# Minibinder substitutions against a DUF1844 protein

The target is a DUF1844 domain-containing protein from the Bacteroidota/Chlorobiota group.

Target sequence: MQPSFLTVVQMFQLEGMVALGKMLNPATNQITKNLDHAKYVIDILDILAEKTSGNLTDDEKKFLDHTVSTLKLNFLEESKSNVLPSPSGTA

Starting binder: MTVKEFFSKFSKDQLKAFFYYFTGEREKAEEYMKKTGLTEEEVAKALTEMYYKFPQGYFSELVRRVLND

Predicted structure:
């Protein structure tokens, strides 16, 4: 597969979906959740959206926007149902 | 195998399970998973397979099939 901007977005889509437990972790072939990592991937994609503004084809922009929206919606839904237990990151 | 051939092996209810699971609409995803007998692991595996086999086209095809139903 030849690398392109779509390939970059797709790699982060996979990384985000794996972190959300929506795709299998390729190292383990198991569902593993890491909501901190999912947020990190979403933040990366938001940065890419900002930095590439005005420089994307219509298809590239649509795919990036959809990928970001999908990951954000999944993040919110996973945060509601698998709310981080109070033990880690919060006092 | 083409992206169309890959997706033709799944029922519409299975494709809806994949789609709603992908979008984070958990209640609908669970509804279609129960209707089809799919487990969460099977859905995650199918989404993973779609990504690796058809990285450039799986998303568009999934959306088309679900939205055009």
């Amino acid at each position: 597969m030849q690398p392109s901007f779509l390939t970059v977005v797709q790699m982060f889509q996979l990384e985000g979906m794996v972190a959300l437990g929506k795709m299998l972790n390729p190292a383990t072939n198991q569902i593993t959740k890491n909501l901190d990592h999912a947020k990190y991937v979403i933040d990366i994609l938001d940065i890419l959206a900002e930095k590439t503004s005005g420089n994307l084809t219509d298809d590239e922009k649509k795919f990036l926007d959809h990928t970001v929206s999908t990951l954000k919606l999944n993040f919110l839904e996973e945060s509601k149902s698998n709310v981080l237990p109070s033990p880690s990151g919060t006092a | 195998m083409t992206v169309k051939e890959f997706f033709s092996k799944f029922s519409k209810d299975q494709l809806k399970a994949f789609f709603y699971y992908f979008t984070g609409e958990r209640e609908k995803a669970e509804e279609y998973m129960k209707k089809t007998g799919l487990t969460e692991e099977e859905v995650a595996k199918a989404l993973t397979e779609m990504y690796y086999k058809f990285p450039q086209g799986y998303f568009s095809e999934l959306v088309r099939r679900v939205l055009n139903d």

All structures and binding effects here are model predictions, and experiments might show something different.

## Helix 2 and the adjoining loop

The first mutant combines Y21F and G24N. Binder Tyr21, in helix 2, hydrogen-bonds to the backbone of target Gly21 and rests against target Lys22, while Gly24 in the binder's loop makes a backbone hydrogen bond to target Asn74. Predicted binding is reduced. No reliable bound arrangement emerges, and this pair alone cannot show which substitution is responsible.

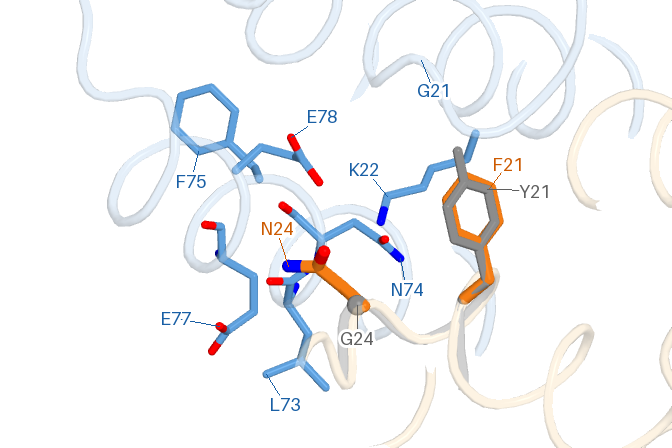
Y21F and G24N overlaid on the earlier pose near target Gly21, Lys22 and Asn74, with old side chains gray, new ones orange and target residues blue. Dashes in these pictures mark polar contacts in a single prediction; the text follows the consensus of the predictions, so the two can differ.

Next comes Y21F alone, removing the hydroxyl that reaches target Gly21. The modelled interface improves, and this becomes the current lead. Binder Phe21 keeps the packing and backbone hydrogen bond with target Lys22, though binder Gly24 loses its bond to target Asn74. These contacts do not explain the gain, but the hydroxyl appears dispensable, and the previous setback now points to G24N.

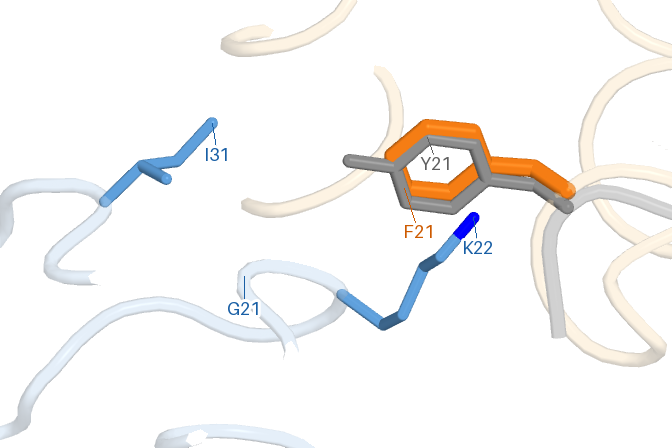
Y21F beside target Gly21, Lys22 and Ile31.

## Around target Leu14, Met23 and Ile31

Y51F and Y52I alter binder helix 4. Tyr51 hydrogen-bonds to the backbone of target Gln10 and lies against target Gln10, Leu14 and Met23; its neighbor Tyr52 also touches that leucine. The mutant is predicted to bind worse. Binder Phe51 retains the packing without the hydrogen bond, and Ile52 makes no lasting contact. Either loss could matter.

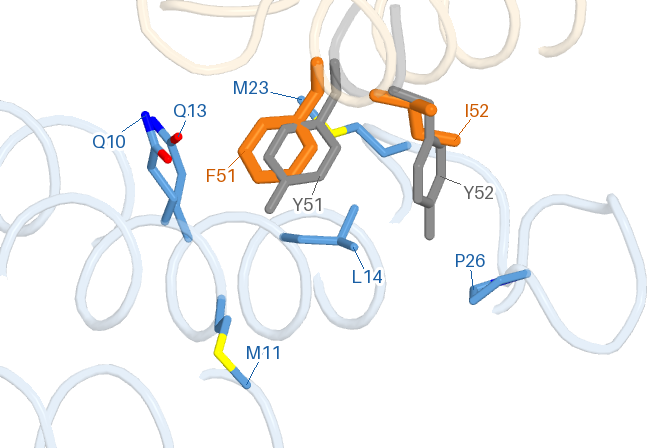
Y51F and Y52I near target Gln10, Leu14 and Met23.

F22I replaces a ring in binder helix 2 that contacts target Met17, Met23 and Thr70. Predicted binding is sharply reduced. Isoleucine preserves the backbone hydrogen bond to target Asn74 but reaches only Met17 of the three, suggesting that a shorter, branched side chain cannot span this surface.

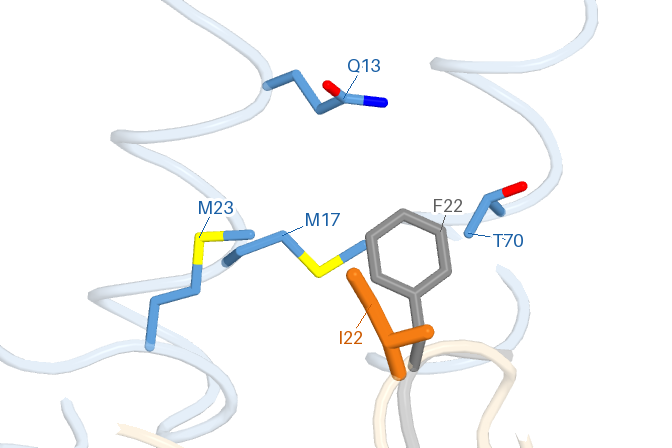
F22I among target Met17, Met23 and Thr70.

E40F puts an aromatic ring in helix 4, where binder Glu40 only grazes target Ile31. The modelled interface deteriorates badly, and the binder can no longer be placed with confidence. So faint a contact does not explain the loss, but a nearby hydrophobic residue is evidently no guarantee that a ring will help.

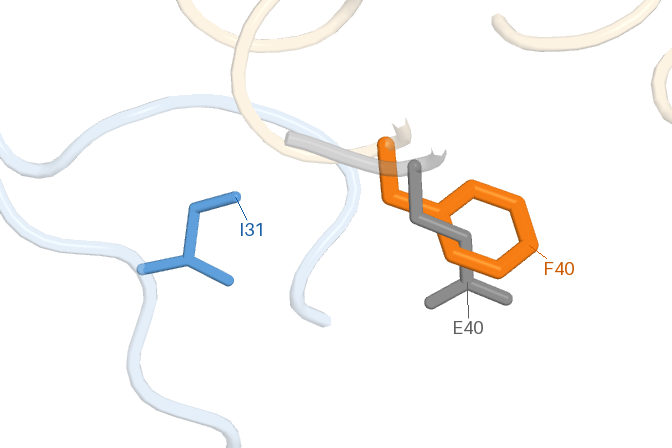
E40F next to target Ile31.

The next mutant pairs E41Q with Y51M. Binder Glu41 brushes target Leu24 and Ile31, while binder Tyr51 engages target Gln10, Leu14 and Met23. Predicted binding is improved, and both substitutions join the current lead.

Binder Gln41 hydrogen-bonds to the backbone of target Asn29 and touches target Gln30, and binder Met51 settles against target Gln13, Leu14 and Met23. Target Met23 now meets binder Thr48 and Tyr52 instead of Phe22 and Leu47, and binder Glu40 closes on target Ile31. Glutamine can donate a hydrogen bond where glutamate cannot, and flexible methionine may fit the nonpolar patch better, but their contributions cannot be separated.

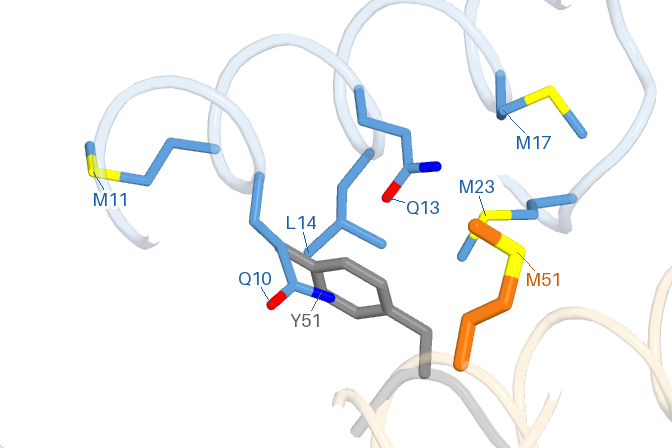
Y51M with target Gln10, Gln13, Leu14 and Met23.

## The charged edge and helices 4 and 5

R26K and P55R are tried together. Binder Arg26, in helix 3, forms a salt bridge with target Glu78 and leans on Glu77, close to the like charges of target Lys22 and Lys33. Binder Pro55, in a loop, skims target Gln10. This mutant is predicted to bind far worse, with no dependable placement. Lysine may reach the acidic partner less well, or losing proline may loosen the loop.

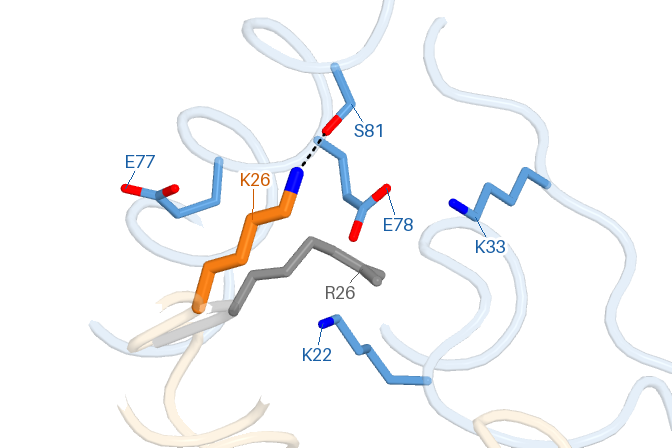
R26K near target Lys22, Lys33, Glu77 and Glu78.

Y52L changes the binder tyrosine now lying against target Leu14 and Met23. The modelled interface deteriorates markedly. The new leucine keeps only a glancing contact with target Leu14, so hydrophobicity without the ring's reach seems insufficient.

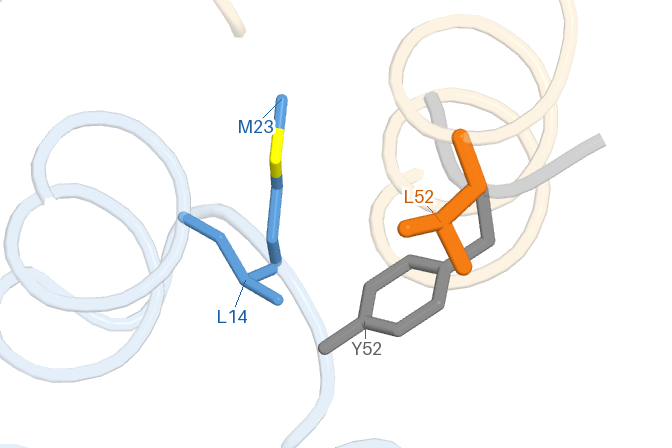
Y52L facing target Leu14 and Met23.

M51F and Y52F place phenylalanines side by side. Both outgoing residues touch target Leu14 and Met23, and the methionine also meets target Gln13. Predicted binding is reduced. Binder Phe51 adds a contact with target Gln10, while target Met23 loses binder residues 48 and 52 and regains Leu47. The stiffer side chain at 51 or the missing hydroxyl at 52 could be responsible.

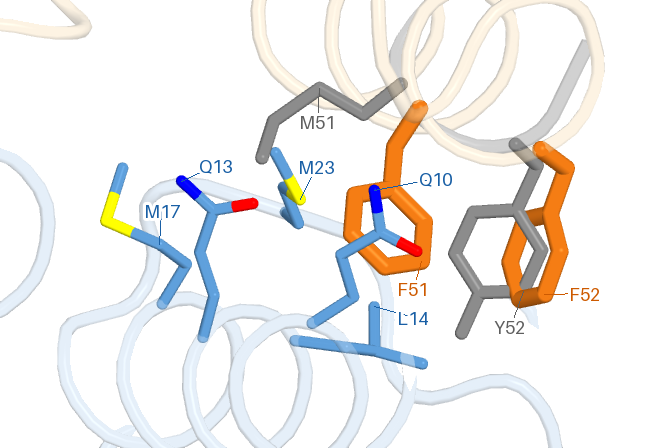
M51F and Y52F with target Gln10, Gln13, Leu14 and Met23.

In binder helix 5, Y58V replaces a tyrosine that hydrogen-bonds to target Gln13. The mutant is predicted to bind much worse. Valine makes no sustained target contact, although binder Pro55 comes to rest on target Gln10. The likely cost is the loss of both length and a polar tip.

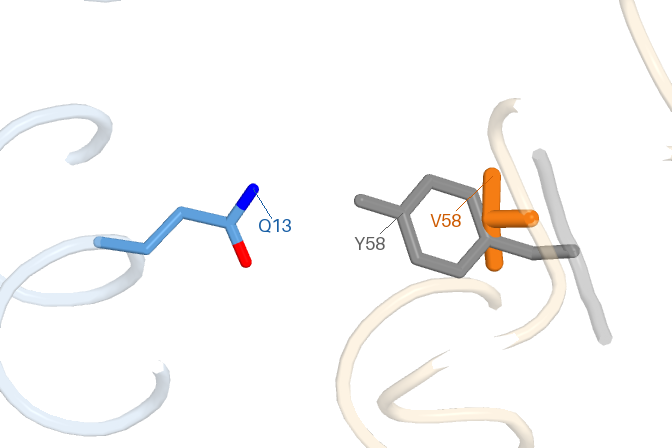
Y58V opposite target Gln13.

## Around target Met17 and Lys22

F21S removes the binder ring resting on target Lys22. The modelled interface improves, and serine is carried into the current lead. The backbone hydrogen bond to target Lys22 survives, binder Leu47 now lies against that lysine, and binder Arg26 is no longer close to its positive charge. A small residue may let the lysine settle with less repulsion.

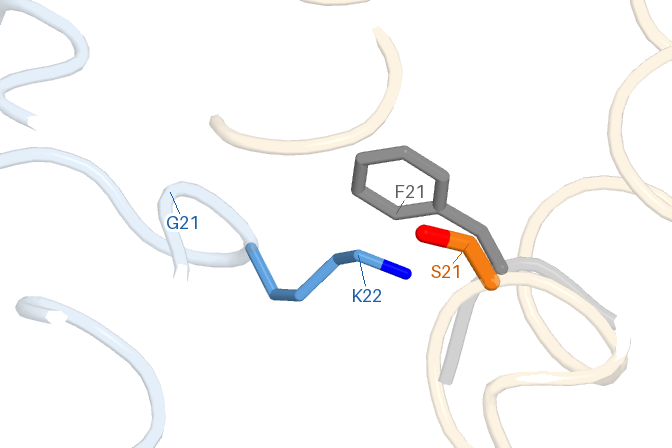
F21S beside target Gly21 and Lys22.

S21F and F22I restore one ring and remove its neighbor. Binder Ser21 bonds through its backbone to target Lys22; binder Phe22 does so to target Asn74 and also contacts Met17 and Thr70. Predicted binding is greatly reduced, and no convincing complex forms. Each incoming residue has already fared worse in a single comparison, so both may contribute.

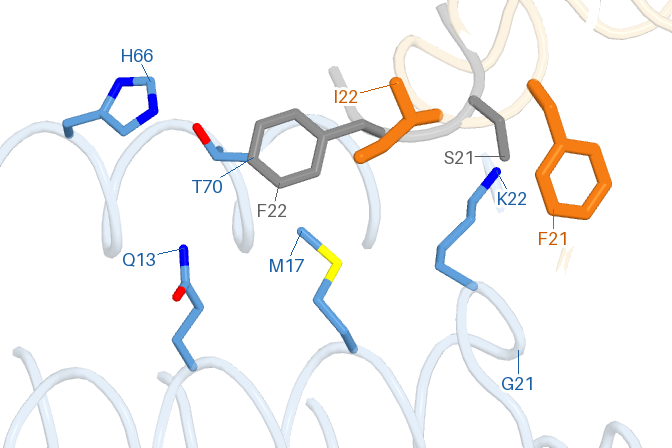
S21F and F22I near target Met17, Lys22 and Thr70.

F22I is then made with binder Ser21 retained, again replacing the ring against target Met17 and Thr70. The modelled interface deteriorates severely. Only the backbone bond to target Asn74 remains at this position, and a new contact between binder Pro55 and target Gln10 does not compensate. The ring seems important with either neighbor.

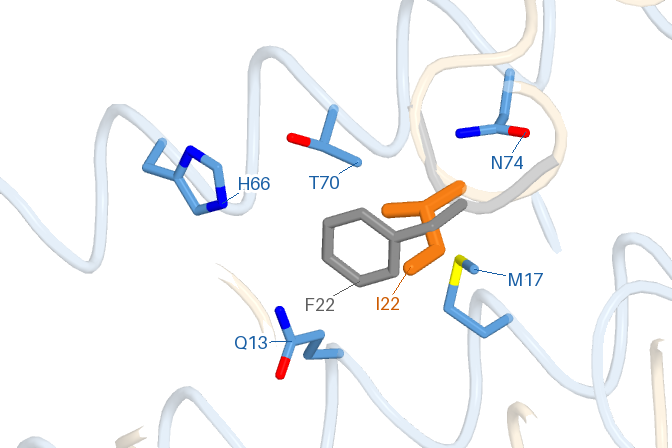
F22I with target Met17, Thr70 and Asn74.

L47I swaps the helix 4 leucine touching target Lys22 for its isomer. This mutant is predicted to bind far worse, and its position on the target becomes uncertain. Branching nearer the backbone may disturb the helix or its packing.

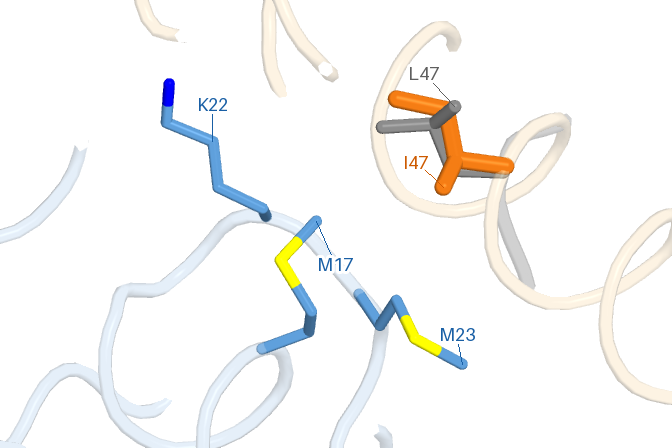
L47I overlaid on the earlier pose near target Met17, Lys22 and Met23.

## The loops and helix 5

G57E adds a charge at a binder loop position with no persistent target contact. Predicted binding is essentially unchanged, and the current lead keeps glycine. Glutamate finds no steady partner either, which probably explains the indifference.

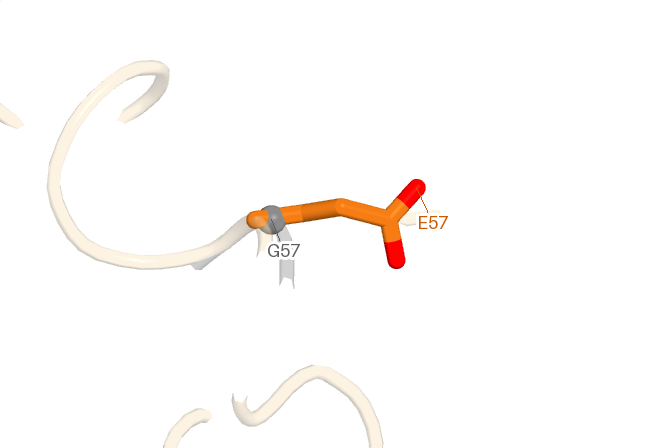
G57E, with no target residue near enough to draw.

F59M exchanges the helix 5 ring lying against target His66 for a flexible chain. Predicted binding is strongly reduced, leaving no trustworthy bound structure. A flat ring may suit the histidine better, or may support the binder's own fold.

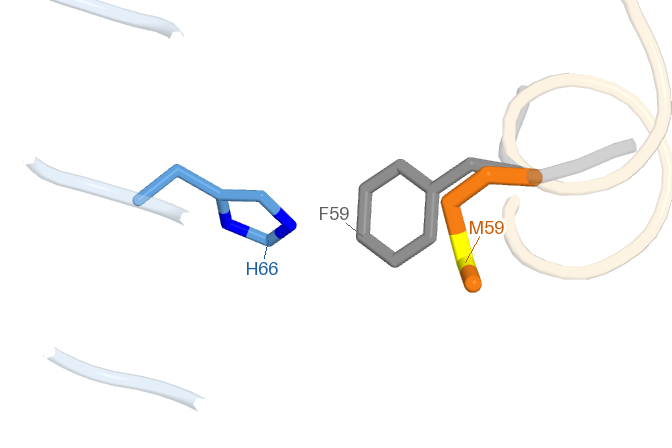
F59M overlaid on the earlier pose beside target His66.

G24R introduces a long, charged side chain where binder Gly24 lightly contacts target Lys22, Leu73, Asn74 and Glu77. The modelled interface deteriorates greatly, and the binder finds no reliable placement. Together with G24N, this suggests that the loop needs glycine's small size or backbone freedom.

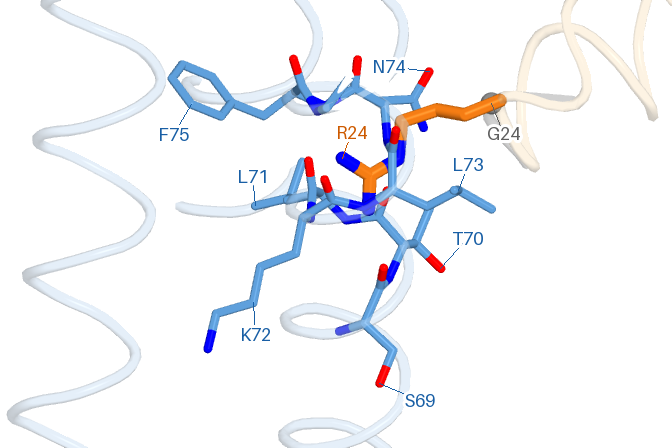
G24R overlaid on the earlier pose near target Thr70, Leu73 and Asn74.

## The whole interface

The best design carries Y21S (reached through phenylalanine), E41Q and Y51M. It is predicted to bind far better than the starting binder, with a confidently modelled interface.

Final binder: MTVKEFFSKFSKDQLKAFFYSFTGEREKAEEYMKKTGLTEQEVAKALTEMMYKFPQGYFSELVRRVLND

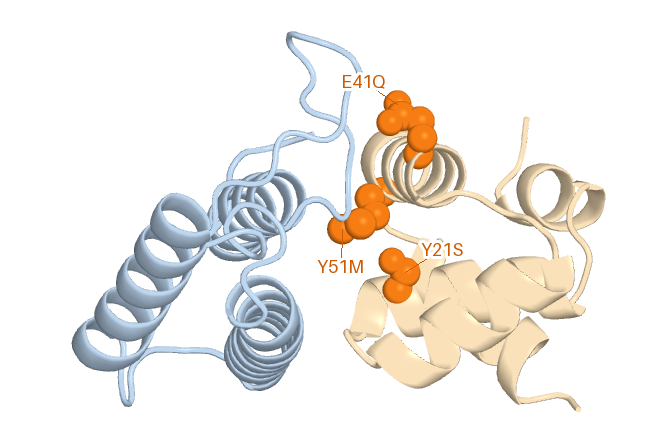
The final complex, with the target pale blue, the binder pale orange and side chains that differ from the start as orange spheres.

The predictions favor aromatic binder residues at three sites: Phe22 against target Met17 and Thr70, Tyr52 against target Leu14 and Met23, and Phe59 against target His66. They also favor binder Tyr58 over valine, although its bond to target Gln13 is not among the final contacts.

Along binder helix 4, Ala44, Lys45 and Thr48 cover the target loop around Met23 and Leu24, though none is varied here. The same helix does best with Leu47 against target Lys22, and with Gln41 and Met51 as a pair: an amide for the backbone of target Asn29, and a flexible nonpolar chain for target Gln13, Leu14 and Met23. At binder position 21, small serine is favored over a ring and keeps the backbone bond to target Lys22. Binder Arg26 supplies a salt bridge to target Glu78, though its value is not isolated.

The predictions argue against adding a side chain at binder Gly24, placing phenylalanine at 40 or isoleucine at 47, and trading the rings at 22, 52, 58 or 59 for nonaromatic side chains, even hydrophobic ones.